Mutating a minibinder against an AlpA family regulator

An arginine at the start of a short helix stood out on the target, an AlpA family transcriptional regulator from Paracoccaceae. Beside it lay a glycine and a tyrosine, with more arginines nearby. All structures and binding effects described here were computed, and none was measured in an experiment.

Target: MGKRLNFRDFREQYLGGRSRGAVYNDIAAGRLPAPLKLGGTLFFDIDEVEAHLVRLREQQEQERALRAEADAIAAARRAERAARKA

Starting binder, 77 residues: SNLSPEESNALDLRLLDIGMAFVRANPKLSDAQLARKFRRENPKAAHNLEVPDGMKGAGISSEDAPGFMKFLKQELQ

Predicted complex (target, then binder):
């Protein structure tokens, strides 16, 4: 079982059945890396895809942490304003 | 699937070629405008983007086509 899958096998085996358009949506949104073009064939390198997914998860966790911090700051400022009115 | 591995690969590359030529010919359109025009002018290509291999008569989804146009624009930059 190779480290690379052609476009059809990637869509059907790795992703469990996904249209070409849906995969291009995923690539455009940054959820998947772009395929490699080797001669007359498009391929996905599974190690590269897995590394990309790890980086995406880390980025999403960092984004959630930053949003939580921003929300906490906003909540503290609302509480401070409310306390001054009391 | 009705396509051999070789036919499926050839279709993948043909869709990219058709799409790239189309985006180059329409440099001022938004992703949504490109997707709508592409579907009108290239209905067979649009069908192949939206339907998994070997399924006939499945519905065509416009949501898949804007991402393809966005991807092609990124490839052209």
């Amino acid at each position: 079982m190779g480290k690379r899958l052609n476009f059809r096998d990637f869509r059907e085996q790795y992703l469990g059945g996904r249209s070409r358009g849906a995969v291009y949506n995923d690539i455009a949104a940054g959820r998947l890396p772009a395929p490699l073009k080797l001669g007359g064939t498009l391929f996905f390198d599974i190690d590269e895809v897995e590394a990309h997914l790890v980086r995406l998860r880390e980025q999403q966790e960092q984004e959630r942490a930053l949003r939580a911090e921003a929300d906490a700051i906003a909540a503290a400022r609302r509480a401070e304003r409310a306390a001054r009115k009391a | 699937s009705n396509l051999s591995p070789e036919e499926s690969n050839a279709l993948d590359l043909r869709l990219l070629d058709i799409g790239m030529a189309f985006v180059r010919a329409n440099p001022k359109l938004s992703d949504a405008q490109l997707a709508r025009k592409f579907r009108r002018e290239n209905p067979k290509a649009a069908h192949n983007l939206e339907v998994p291999d070997g399924m006939k008569g499945a519905g065509i989804s416009s949501e898949d086509a804007p991402g393809f146009m966005k991807f092609l624009k990124q490839e052209l930059q």

In the starting model, that arginine, target Arg20, formed salt bridges with binder Asp12 and Asp53. Binder Leu16, Leu49, Phe68 and Phe71 lay against target Tyr24. Each variant was built on and compared with the reference, meaning the best design up to that point.

1. D12Y+L16K+D64H decreased predicted affinity. The binder settled into a different pose: in its first helix, Tyr12 gave up the aspartate's salt bridge to target Arg20 and met target Arg4, Leu36, Leu38 and Asp45 instead. Lys16 lost the leucine's packing on target Tyr24 and Leu42, and loop residue His64 only grazed the target. Losing the charge pair may have unseated the binder, but the three effects could not be separated.

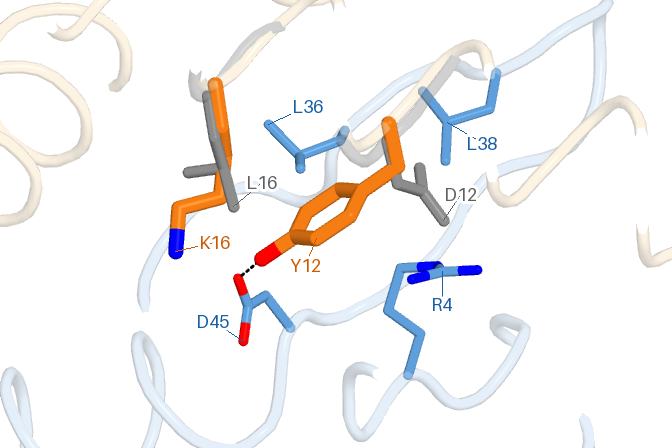
D12Y and L16K with target Arg4, Leu36, Leu38 and Asp45, the old binder overlaid on the new pose, with old side chains gray, new ones orange and target residues blue. Here and below, any dashes link polar atoms that lie close in one sampled model; some don't hold up in repeat predictions, and the text doesn't count them.

2. N48D left predicted affinity about the same. Asparagine and aspartate at this position in the binder's third helix both merely brushed target Arg20. An added negative charge might suit an arginine, but no salt bridge formed, and the reference was retained.

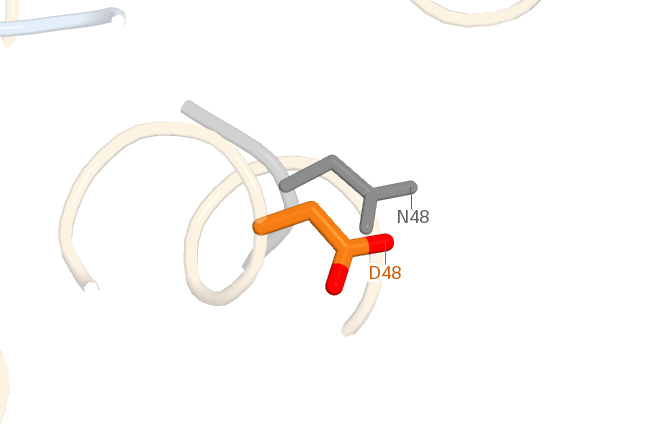
N48D, with no target residue close enough to be drawn.

3. M20K brought a predicted gain and became the reference. Met20, in the binder's first helix, had made no lasting contact with the target, while the new lysine sat near target Lys37. Like charges normally repel, so the contacts did not explain the gain.

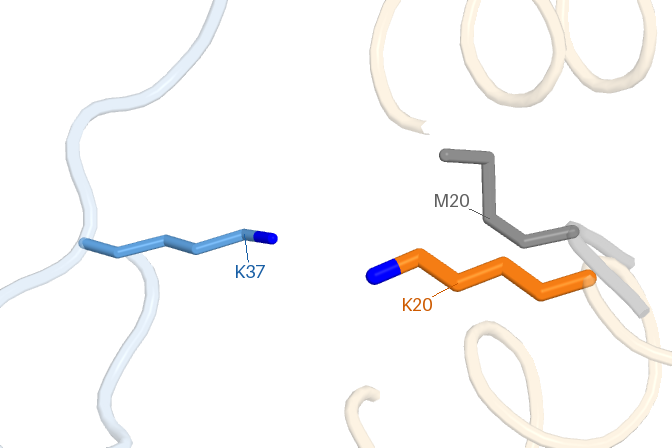
M20K with target Lys37.

4. With L11E+A65S+K70V, predicted affinity decreased. Binder Leu11 had rested against target Arg20, which Glu11 hardly reached despite its opposite charge. Loop residue Ser65 added a hydrogen bond to target Asn25, while Val70, in the fourth helix, stayed against target Ala28 but lost the lysine's hydrogen bond to its backbone. Binder Asp53 also lost its salt bridge to target Arg11. The new bond apparently could not offset these losses.

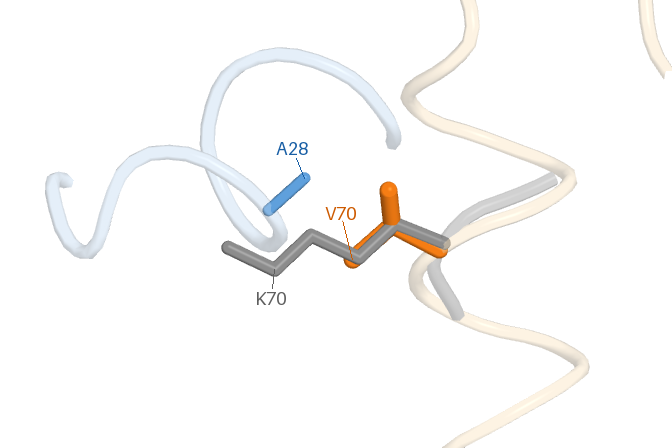
K70V with target Ala28.

5. N9K+L16Q+D53I caused a large predicted loss. No reliable pose emerged, leaving only the old contacts as clues. Binder Asn9 had hydrogen-bonded to the backbone of target Gly40, Leu16 had touched target Leu42, and loop residue Asp53 had paired with target Arg11 and Arg20. Removing an acid and adding a lysine plausibly made the binder a poorer match for this positive surface.

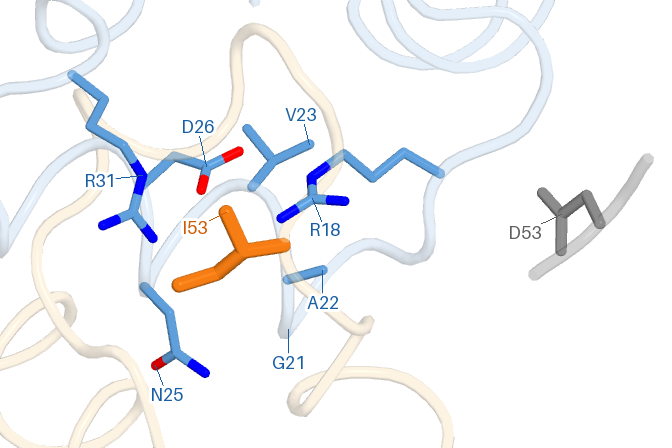
D53I overlaid on the earlier design's pose, with target residues including Arg18, Gly21, Asn25 and Asp26.

6. Predicted affinity increased with L16K+N48D+K56D, and this variant became the reference. Binder Lys16 traded the leucine's packing on target Leu42 for a hydrogen bond to the backbone of target Gly40, which suited a long side chain tipped with a donor. Asp48 still only skimmed target Arg20, and loop position 56 had no stable contact as either residue. Elsewhere, binder Leu49 gained packing on target Arg20 and Gly21, and binder Lys20 no longer sat near target Lys37. The more negative net charge may also have helped. No single mutation could be credited, especially as L16K had appeared in a predicted loss in variant 1 and N48D alone had been neutral.

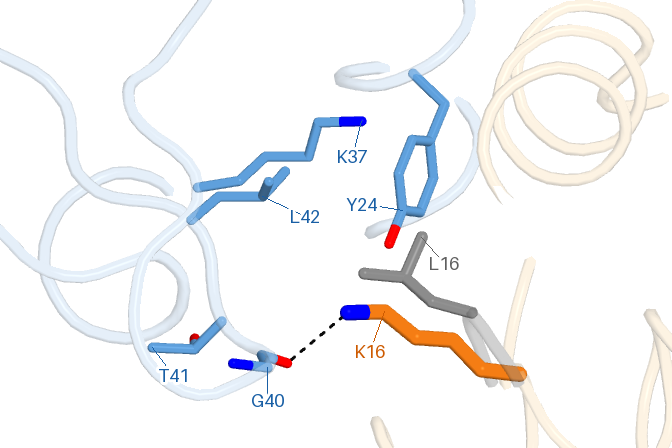
L16K with target Tyr24, Lys37, Gly40, Thr41 and Leu42.

7. L49V sharply decreased predicted affinity. Leu49, in the binder's third helix, had nestled against target Arg20, Gly21 and Tyr24 and made a backbone-to-backbone hydrogen bond with Gly21. With valine, the binder could not be placed with confidence. Valine is also hydrophobic, but it is shorter and branches next to the backbone, so it probably could not fill the same space.

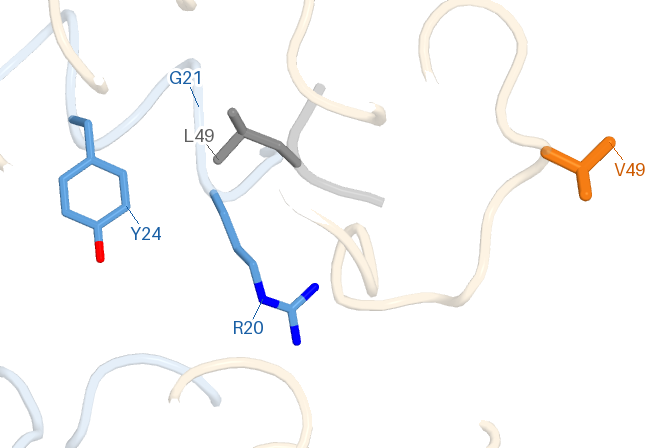
L49V overlaid on the earlier design's pose, with target Arg20, Gly21 and Tyr24.

8. L49A also produced a large predicted loss. Binder Ala49 made backbone hydrogen bonds with target Arg20 and Gly21, but the leucine's packing was gone, and binder Pro66 and Gly67 lost their contacts with target Asn25. Together with the valine result, this suggested that backbone bonding was not enough and that the site needed leucine's reach over the small glycine.

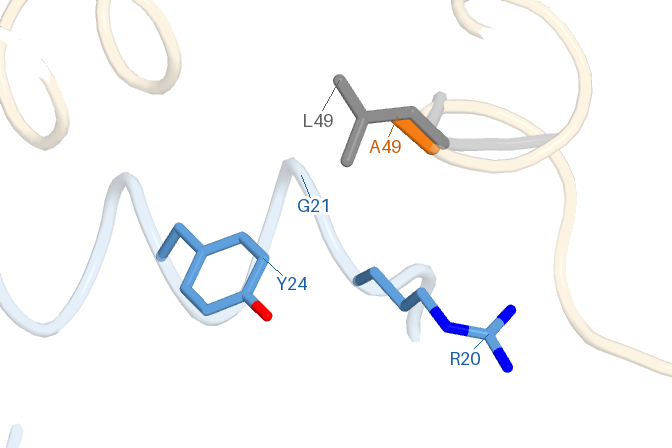
L49A with target Arg20, Gly21 and Tyr24.

9. For P5A+D48N+E50F, predicted affinity decreased steeply. Ala5, in the binder's first helix, kept little of the proline's contact with target Arg8, while Asn48 gained a backbone hydrogen bond to target Arg20. Phe50, in the third helix, lost the glutamate's backbone bond to target Ser19 and leaned on target Gly21. Binder Leu49 lost its packing on Arg20 and Gly21, perhaps crowded by the ring, and the Lys16 bond to target Gly40 disappeared.

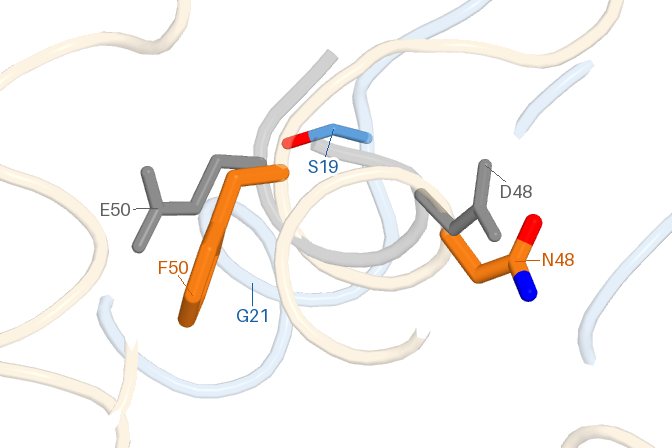
E50F and D48N with target Ser19 and Gly21.

10. A large predicted loss followed D64Q+P66N+K70R. Binder Gln64 exchanged the aspartate's backbone bond to target Asn25 for contacts with target Ser19, Gly21 and Ala22. In the fourth helix, Asn66 lost the proline's packing on Asn25, while Arg70 lay closer against target Ala28 than the lysine had. Binder Leu49 again slipped off target Arg20 and Gly21, so the new contacts may have come at the expense of a better arrangement.

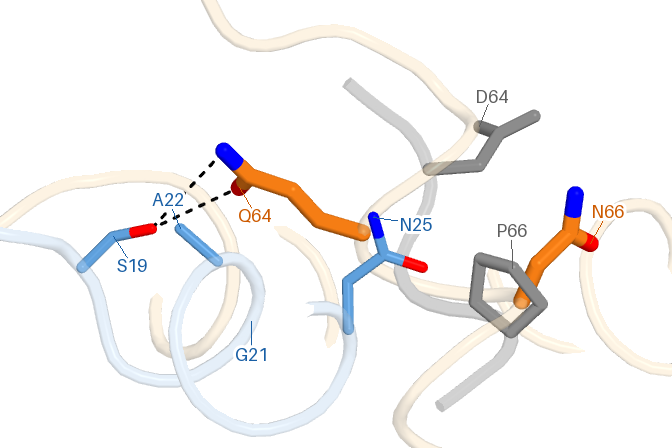
D64Q and P66N with target Ser19, Gly21, Ala22 and Asn25.

11. P5Y+K16Y+G67L decreased predicted affinity greatly. There was no dependable pose to inspect. Previously, binder Pro5 had touched target Arg8, Lys16 had bonded to target Gly40, and the backbone of Gly67, in the fourth helix, had bonded to target Asn25. Such a close approach may have left no room for leucine, although either tyrosine could also have been responsible.

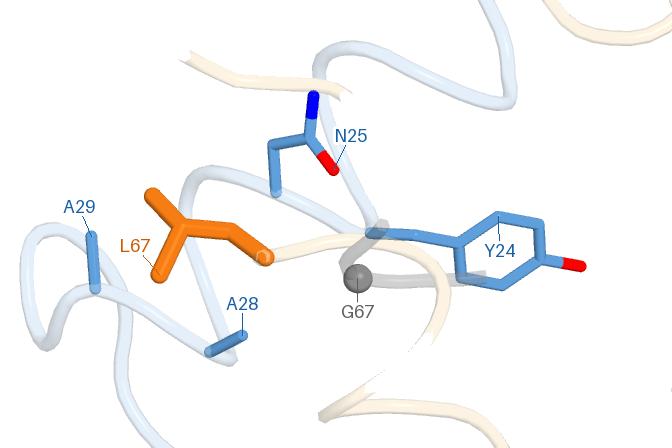
G67L with target Tyr24, Asn25, Ala28 and Ala29.

12. E50K made no appreciable difference to predicted affinity, and the reference stood. Binder Lys50 lost the glutamate's backbone bond to target Ser19, but neighboring Leu49 formed one instead, while shedding its packing on target Arg20 and Tyr24. Binder Asp53 added a salt bridge to target Arg8. The charge reversal was perhaps tolerated because position 50 had bonded through its backbone.

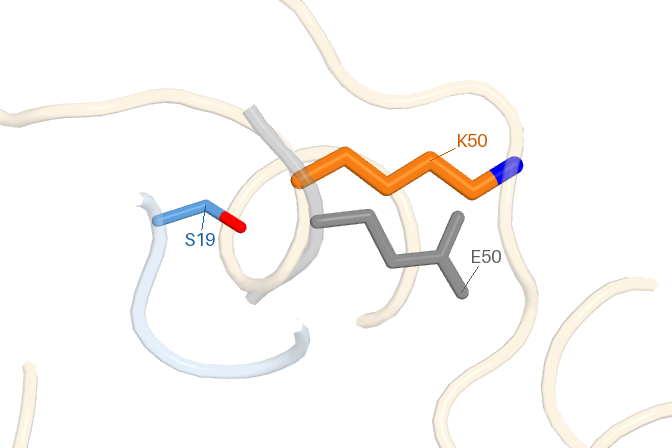
E50K with target Ser19.

13. L11D+K16A+K70L gave a predicted loss. Binder Asp11 scarcely met target Arg20, where leucine had packed, and Ala16 could not replace the lysine's bond to target Gly40. Leu70 gained packing on target Ala28, apparently too little to compensate. As in variant 4, an acid at position 11 formed no salt bridge, hinting that this position was better placed to cover the arginine's hydrocarbon stem.

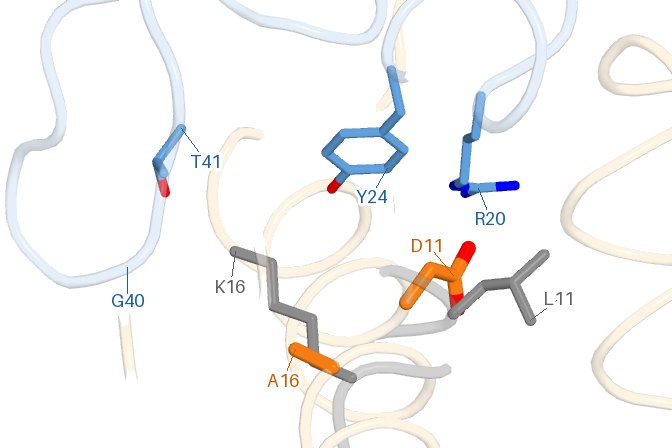
K16A and L11D with target Arg20, Tyr24, Gly40 and Thr41.

14. Predicted affinity held roughly level with P5A+S8D+P66A, which was not carried forward. In the binder's first helix, Asp8 formed salt bridges with target Arg11 and Arg20, where serine had offered a hydrogen bond to Arg20. However, Ala5 and Ala66 lost the prolines' packing on target Arg8 and Asn25, respectively, and binder Leu49 lost its packing on target Arg20, Gly21 and Tyr24. Better charge pairing may have balanced poorer packing.

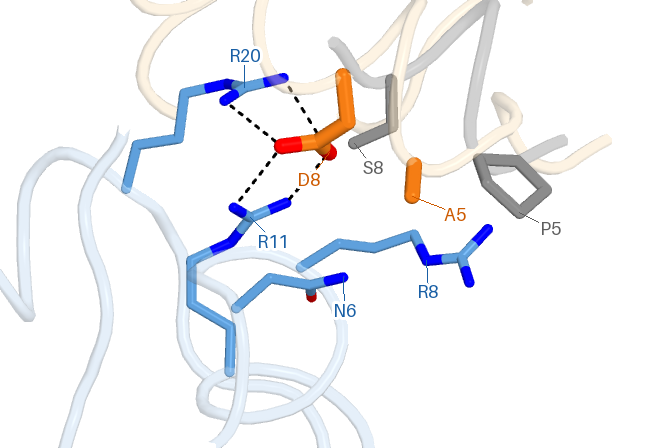
S8D and P5A with target Asn6, Arg8, Arg11 and Arg20.

15. F68L led to a large decrease in predicted affinity. Leu68, in the binder's fourth helix, still touched target Tyr24, as phenylalanine had. Yet binder Leu49 lost its packing on target Arg20 and Gly21, and binder Pro52 left target Arg18. The broad aromatic ring may therefore have supported the surrounding interface in a way leucine could not.

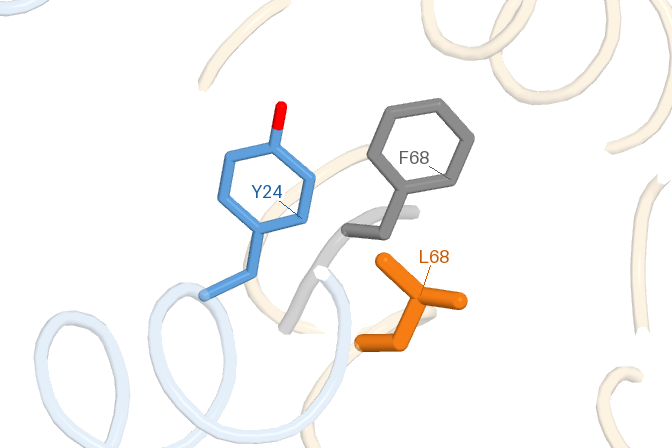
F68L with target Tyr24.

16. P5A alone left predicted affinity essentially unchanged. Alanine only brushed target Arg8, where proline had packed, and binder Ser8 gained a hydrogen bond to target Arg11. The proline's contact thus seemed dispensable, which shifted suspicion in variant 9 toward E50F, although that mutation was never isolated.

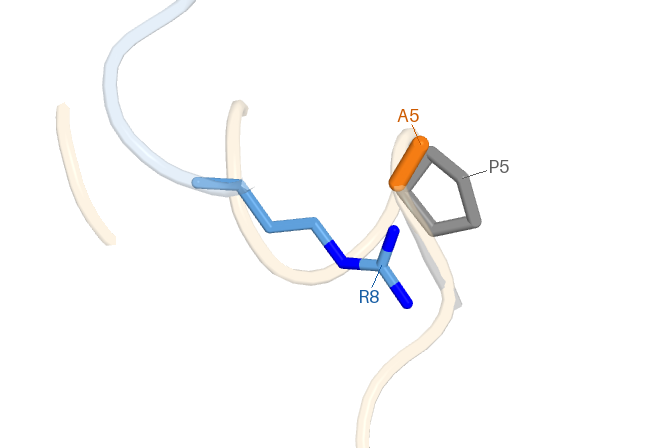
P5A with target Arg8.

The best design overall was variant 6, carrying L16K+M20K+N48D+K56D. It had a confidently modelled interface and a large predicted gain in affinity over the start.

Final binder: SNLSPEESNALDLRLKDIGKAFVRANPKLSDAQLARKFRRENPKAAHDLEVPDGMDGAGISSEDAPGFMKFLKQELQ

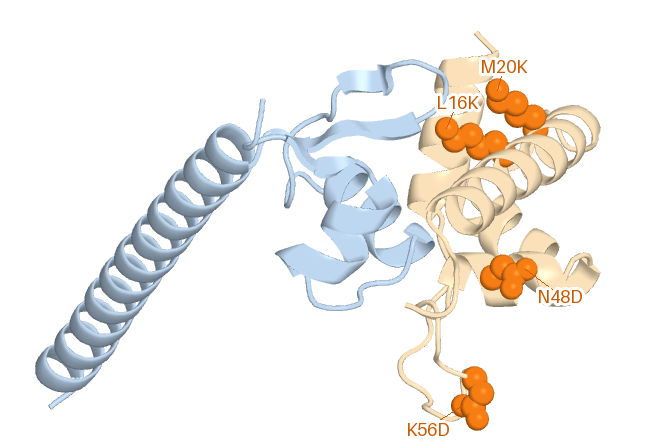
The final complex, with the target pale blue, the binder pale orange and the side chains that differ from the start shown as orange spheres.

The predictions favored a binder that combined close packing around target Gly21 and Tyr24 with acids facing the arginines. The clearest preferences, from single mutations, were leucine at binder position 49 and phenylalanine at 68, where the smaller replacements tested gave large predicted losses. Lysine was preferred to methionine at binder position 20, for reasons that remained unclear.

Evidence from combined mutations was less direct. It favored keeping binder Asp12 and Asp53 paired with target Arg20, Leu11 against that same arginine, Lys16 within reach of the backbone of target Gly40, and the compact Gly67 beside target Asn25. Binder positions 5, 48 and 50 each tolerated a substitution. The changes to avoid were those that shrank the main hydrophobic side chains, removed the paired acids, or added bulk where the binder's backbone ran close to the target.